# Mutations in a minibinder against a DUF2383 domain-containing protein

The starting design was a helical minibinder of 65 residues, modelled with its first and third helices lying against a DUF2383 domain-containing protein from Eubacteriales.

Target sequence: MNEDSIRLLKEVNSGCKNATDSFGQVMEFVRDEKLKNLIDEYNKKHVKIGDECHQMLNDYGKDEKDPPTVAKAMMWFTTEVKMLMDDDDSHIAKLLADGCNMGMQSLNKYMNEFEKAGQEEVNLASRLVDIESELYDKLMPYM

Starting design: MKKISAQDLFELKKFKNYAIDALTGDGGIEKLEYNYKEARKNIDNEKAKKVLERMYEFVLEEMEQ

Predicted structure:
Amino acid sequence: MNEDSIRLLKEVNSGCKNATDSFGQVMEFVRDEKLKNLIDEYNKKHVKIGDECHQMLNDYGKDEKDPPTVAKAMMWFTTEVKMLMDDDDSHIAKLLADGCNMGMQSLNKYMNEFEKAGQEEVNLASRLVDIESELYDKLMPYM
Amino acid sequence: MKKISAQDLFELKKFKNYAIDALTGDGGIEKLEYNYKEARKNIDNEKAKKVLERMYEFVLEEMEQ
């Protein structure tokens, strides 16, 4: 696998992790059940793309436990960010929709930059762009 | 009373990744400070800026053990 393919897959995976982190951070503040179901559905789609990235990178076998300081930091940062949330479904929808736009722009920028990336890697990035576009459209009724 | 924006959240998550790199030895204090200053410029929400600052201070304290 060439270097551009590796770089593209790492950015796709990073996008998936950022998205699933966001979904997890906002979920407990969402009131509308249909909005909860939408977020859960798209969380699963991001997890699937992330898993496909790991398979293509062949990095599942790295079983390094996080040092205690990293685990402590991750828990603390998660708590601090959750303190910034509110239970306003319209605001949550706007946060997620803006995130979709940012994600689509970043993925297209990377596909343009990583010109030698293989077709399979480009296809996976394009699938994530489609997922972001679909979620963006489905968030509009909650704005 | 400004609500947090998607840009604010993005900057915090990006800095979180730099912070983890510093704690695992993949980055140094100078790189962490540079990234903190850049993130701070791009965050508009005052509460989010304080969260960023606390993240930075947390990492510095852990690295000075």

The binder's N-terminal loop sat by target D86, D88 and H91. Helix 1 ran from target D98 and M102, past the polar N18, D21 and S22, to the nonpolar V70 and M74. Helix 3 covered target W76 and F77, flanked by salt bridges to target K72 and E80.

All structures and outcomes here were computed, and none was checked by experiment. Each variant was compared with the parent sequence, meaning the best design up to that point. Mutations always refer to the binder.

## N17H

N17, in binder helix 1, had no consistent contact with the target. With histidine there, predicted binding was about the same. The ring found no steady partner either, which probably explains the indifference, and the parent sequence was kept.

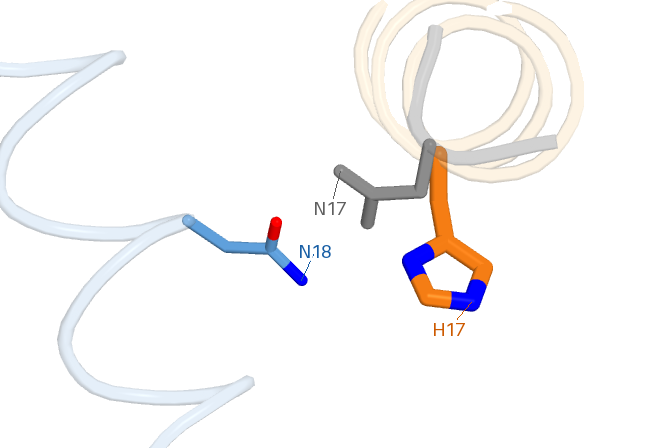
N17H near target N18, with the old side chain in gray, the new one in orange and target residues in blue. In every panel, a dashed line is a polar contact in that particular model; the text goes by what most predictions agree on, which may be fewer bonds.

## A6L

Binder A6 rested against target D98 at the start of helix 1. Leucine put the variant far behind in the prediction, and it was discarded. The binder could no longer be placed reliably, so its new contacts are unknown. Plausibly, the helix approached the target too closely here to fit a large branched side chain.

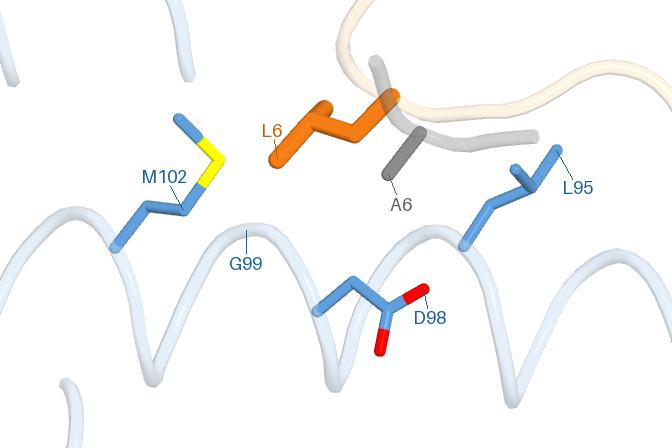
A6L with target L95, D98, G99 and M102.

## I20A/M55G

I20 in helix 1 touched target V70 and M74, while M55 in helix 3 lay against target F77. The double variant was superior by the score and became the parent sequence.

A20 still reached target M74, whereas G55 only grazed W76 and F77. Binder F15 took over from A19 against target F77, K16 gained target M74, and L23 gained target V70. Removing bulk may have let helix 1 settle differently on this nonpolar surface, though neither mutation was tested alone.

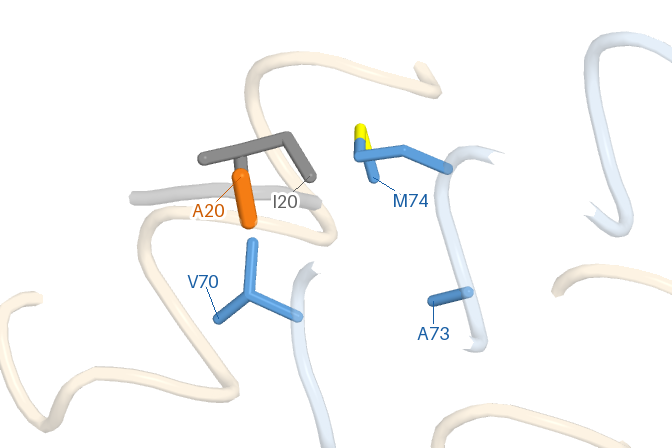
I20A with target V70, A73 and M74.

## V51A/E62N

In helix 3, V51 contacted target E80 and L84, and E62 formed a salt bridge with target K72. Predicted binding was weaker with the pair of mutations, and neither was kept.

A51 retained only target E80, with binder K47 now meeting L84. The neutral N62 lost the bridge and just brushed target T69. Reduced nonpolar contact, the missing charge pair or both could have been responsible.

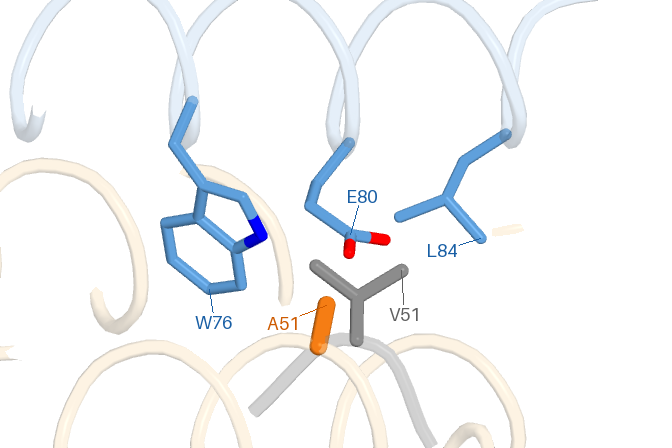
V51A with target W76, E80 and L84.

## T24R

T24, toward the end of helix 1, made only glancing contact with target V70. Arginine came out ahead in the prediction and was carried forward.

R24 lay against target D66 and formed a salt bridge with it. Binder L23 also gained target T69, while K13 lost its hydrogen bond to the backbone of target N18. The likely benefit was a long, positive side chain reaching an acidic loop residue beyond the range of threonine.

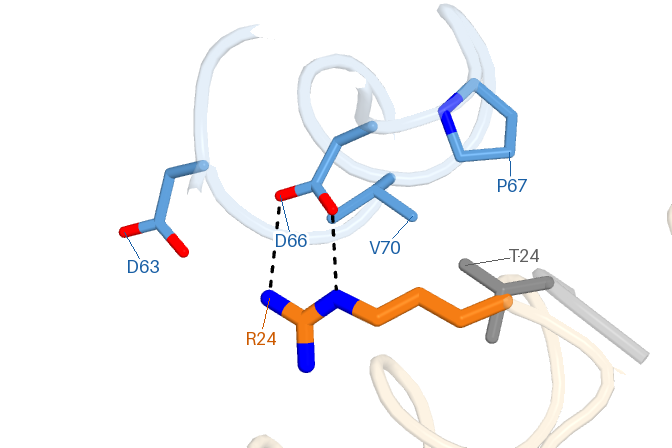
T24R with target D63, D66, P67 and V70.

## R54Y

R54 in helix 3 lay along target W76 and paired with the charge of target E80. The tyrosine variant proved inferior by the score and was dropped. Y54 preserved the contact with W76 but not the salt bridge, suggesting that an aromatic ring did not make up for the lost charge pair in this setting.

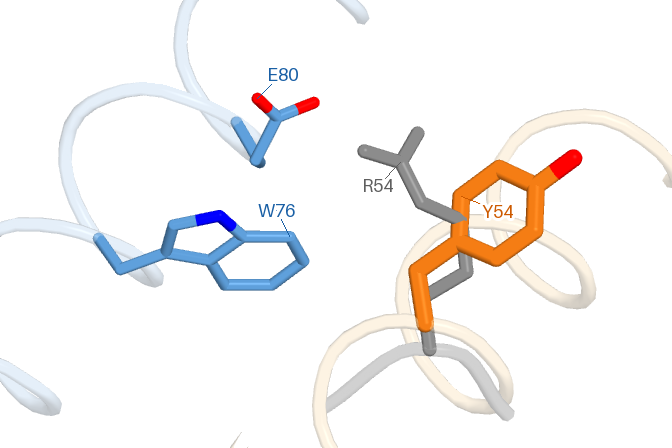
R54Y with target W76 and E80.

## K3R

From the N-terminal loop, K3 formed salt bridges with target D86 and D88 and leaned on target H91. The score hardly moved with arginine, so lysine stayed. R3 maintained these interactions and added some packing against D88. Either positive side chain apparently suited this acidic loop.

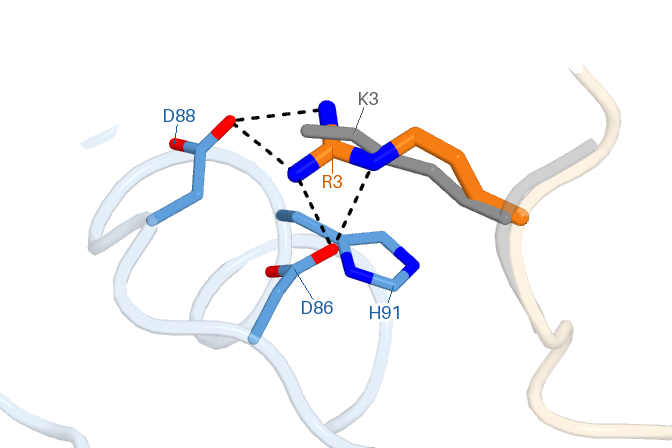
K3R with target D86, D88 and H91.

## K13N

In the parent sequence, K13 of helix 1 touched target D21 and S22 and hydrogen-bonded to target Q25. Asparagine gave stronger predicted binding and was adopted.

N13 kept the D21 contact and the bond to Q25. Around it, binder L9 gained target S22, F10 gained target N18, and L12 gained target V81. The shorter polar side chain may have allowed its neighbours to move closer while still satisfying the hydrogen bond.

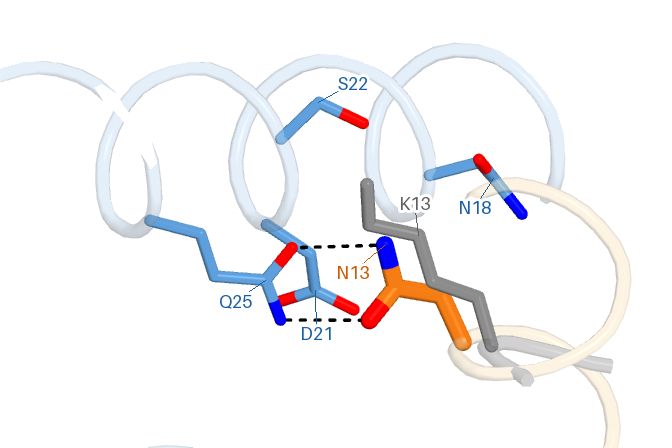
K13N with target N18, D21, S22 and Q25.

## N17H/R54G

Binder N17 by now skimmed target K17 and D21, and R54 still engaged target W76 and E80. Mutating both left the prediction roughly level, and the parent sequence stood.

H17 rested against target K17 and hydrogen-bonded to D21. G54 lost the salt bridge and most of the contact with W76, and binder A20 parted from target M74. A gain at position 17 may have offset a loss at 54, but the two effects were not separated in this background.

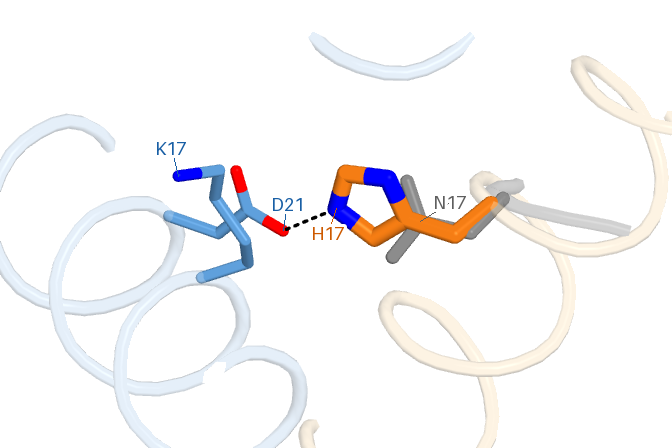
N17H with target K17 and D21.

## L12M

L12 in helix 1 sat against target V81. The methionine variant fell behind in the prediction and was set aside. M12 met target L84 instead, and binder E62 lost its packing against target K72. Since both side chains are nonpolar, shape was the likelier issue, with branched leucine perhaps fitting better than flexible methionine.

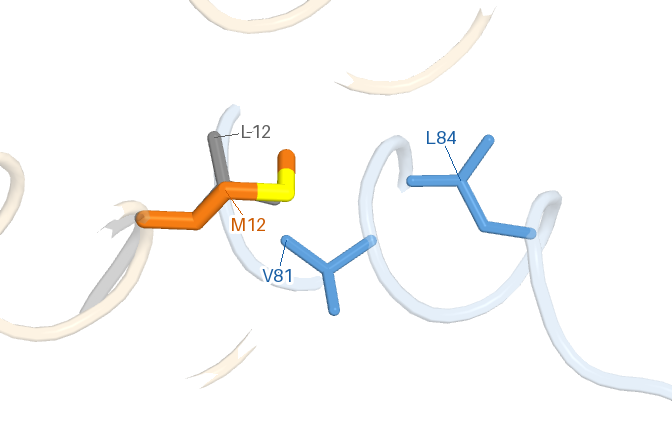
L12M with target V81 and L84.

## E62R

Near the end of helix 3, E62 lay against target K72 and formed a salt bridge with it. Reversing the charge weakened predicted binding, so glutamate was retained. R62 placed a positive charge beside that lysine, and binder L23 lost target T69. Exchanging attraction for repulsion probably accounted for the decline.

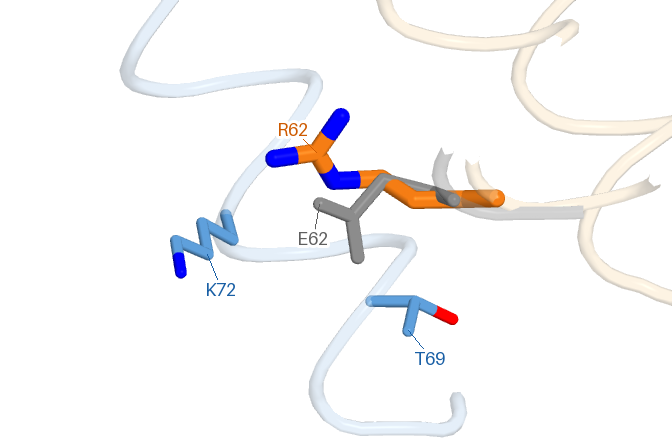
E62R with target T69 and K72.

## G28T

G28 lay in the loop after helix 1, without a steady partner on the target. By the score, the threonine variant was on a par with the parent sequence, and it was not taken forward. T28 also made no lasting contact, as would be expected of a position away from the interface.

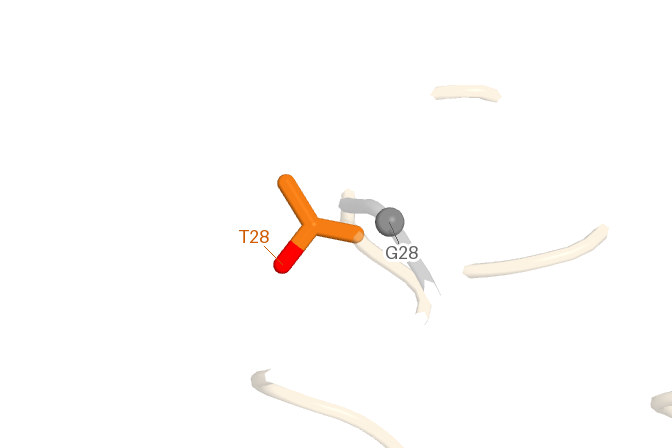
G28T, with no target residue near enough to be drawn.

## G55D/E62R

Binder G55 lightly touched target W76 and F77, and E62 was paired with target K72. This combination was inferior by the score and was rejected.

D55 hydrogen-bonded to target W76 and contacted F77, but brought its negative charge close to target E80. R62 had no stable contact. Binder A19 and V59 replaced F15 against target F77, while L23 lost target T69 and R54 lost target W76. Repulsion from E80 may have contributed, although E62R had already been unfavorable alone, leaving the effect of aspartate uncertain.

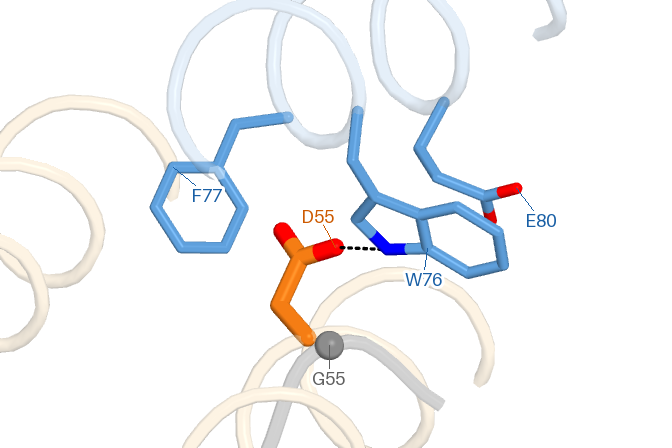
G55D with target W76, F77 and E80.

## S5N

S5, just before helix 1, had marginal contact with target L95. Predicted binding was essentially unchanged by asparagine, and serine remained. N5 was just as peripheral, which probably explains the tolerance. Binder E62 lost its packing against target K72 at no evident cost.

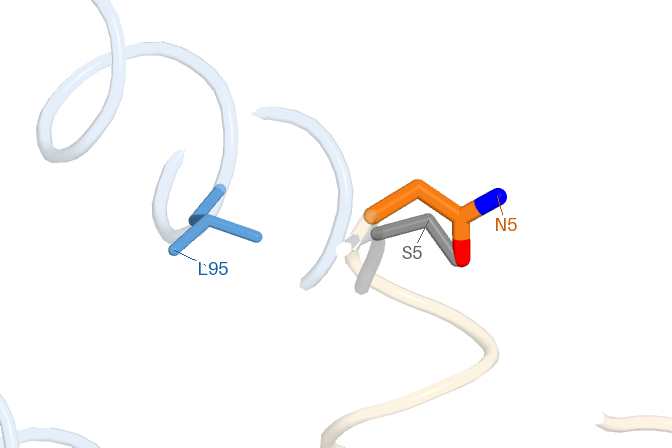
S5N with target L95.

## L12N

Binder L12 supplied a nonpolar contact with target V81. With asparagine in its place, predicted binding was much weaker, and the variant was discarded.

N12 scarcely reached V81, and binder K3 lost its salt bridge to target D86. An amide facing nonpolar side chains can give up water without gaining hydrogen bonds, which may be why it cost more than methionine had.

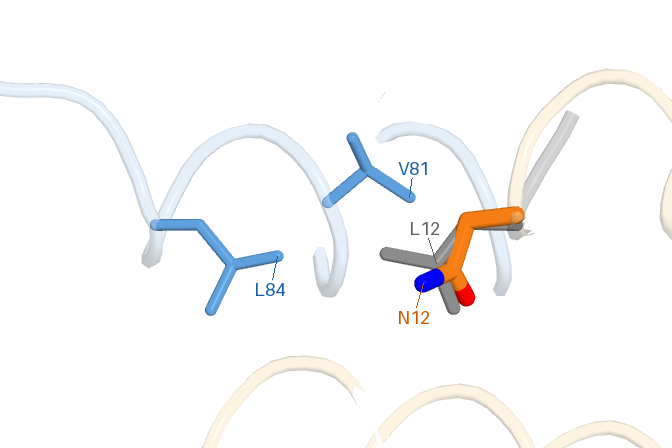
L12N with target V81 and L84.

## L9P

L9 in helix 1 nestled among target S22, M85 and L95. Proline came out behind in the prediction and was not kept.

P9 made only faint contact with target V81 and M85. In helix 3, V51 gained target W76 as F58 lost it, and E62 no longer packed against target K72. Proline has less reach than leucine and lacks a backbone amide hydrogen, so poorer packing and a disturbed helix were both plausible causes.

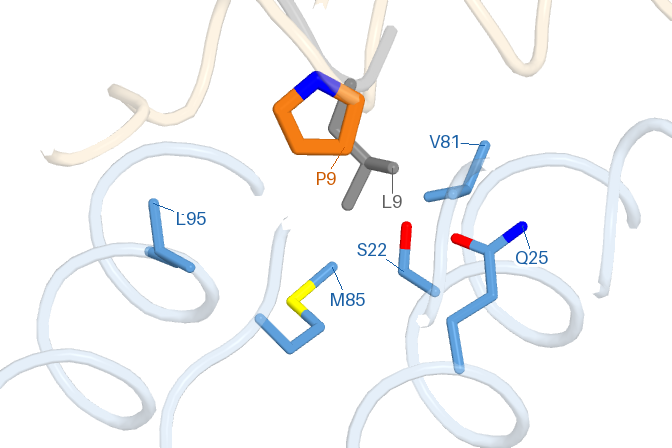
L9P with target S22, Q25, V81, M85 and L95.

## I4V

I4, in the N-terminal loop, touched target L84 and made a backbone hydrogen bond to target H91. Valine scored about the same, leaving the parent sequence in place. V4 preserved both interactions, so the extra carbon of isoleucine seemed dispensable.

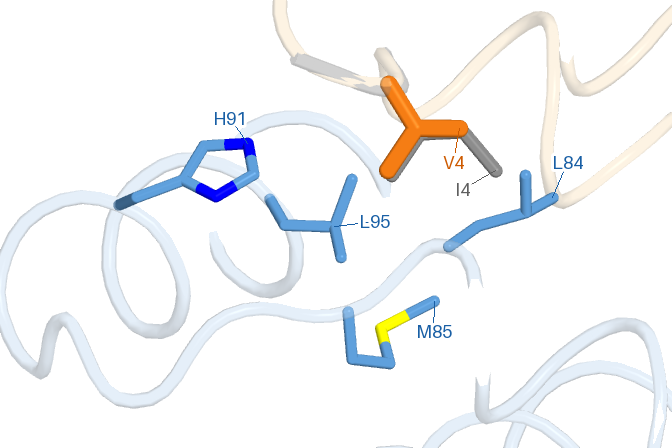
I4V with target L84, M85, H91 and L95.

## D26E/G55F

Binder D26 sat in a loop with no consistent target contact, and G55 was at the edge of contact with target W76 and F77. The variant came out ahead in the prediction, and both mutations entered the parent sequence.

E26 remained unengaged, while F55 fitted against target A73, W76 and F77. Binder L12 shifted from target V81 to F77, F15 left target F77, and L23 left target T69. An aromatic ring filling this nonpolar patch is a reasonable explanation, but its contribution was not isolated from that of D26E.

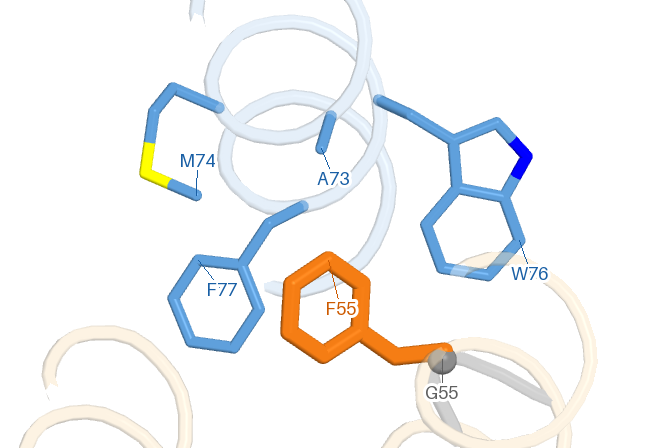
G55F with target A73, M74, W76 and F77.

## K13N/I20A/T24R/D26E/M55F

The best design overall carried these five mutations, with position 55 having passed through glycine. Its predicted binding was far stronger than that of the starting design, and its interface was modelled with confidence.

Final design: MKKISAQDLFELNKFKNYAADALRGEGGIEKLEYNYKEARKNIDNEKAKKVLERFYEFVLEEMEQ

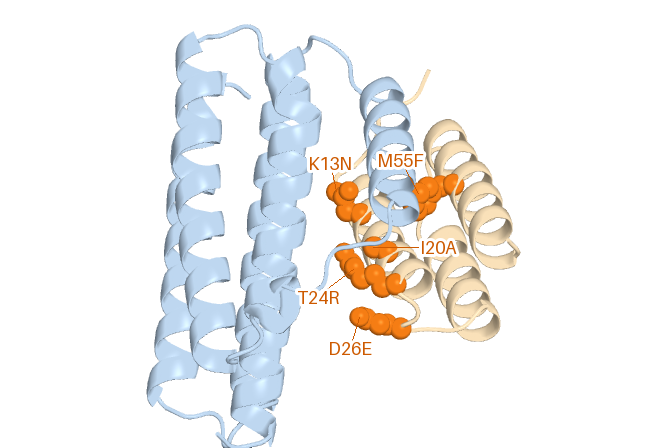
The final complex, with the target in pale blue, the binder in pale orange and side chains that differ from the start as orange spheres.

## What the predictions favored

The predictions favored a nonpolar face on helix 1, with leucine at 9 against target M85 and L95, and leucine at 12 near target F77 and V81. Small alanine suited position 6, and short, polar asparagine suited 13, beside target D21 and Q25. On helix 3, the best design covered target A73, W76 and F77 with phenylalanines at 55 and 58, and met L84 with valine at 51. Support for F55, and for A20 against target M74, came only from paired mutations. Binder F10, K16, L23 and F58 also made contacts but were never varied.

Around this core, complementary charges were favored: lysine or arginine at 3 for target D86 and D88, arginine at 24 for target D66, and arginine over tyrosine at 54 for target E80, although glycine there was tolerated alongside N17H. Glutamate was preferred at 62, near target K72, even though that salt bridge was not among the final contacts.

The predictions argued against leucine's bulk at 6, proline at 9, methionine and especially asparagine at 12, the V51A/E62N pair, and a positive charge facing target K72.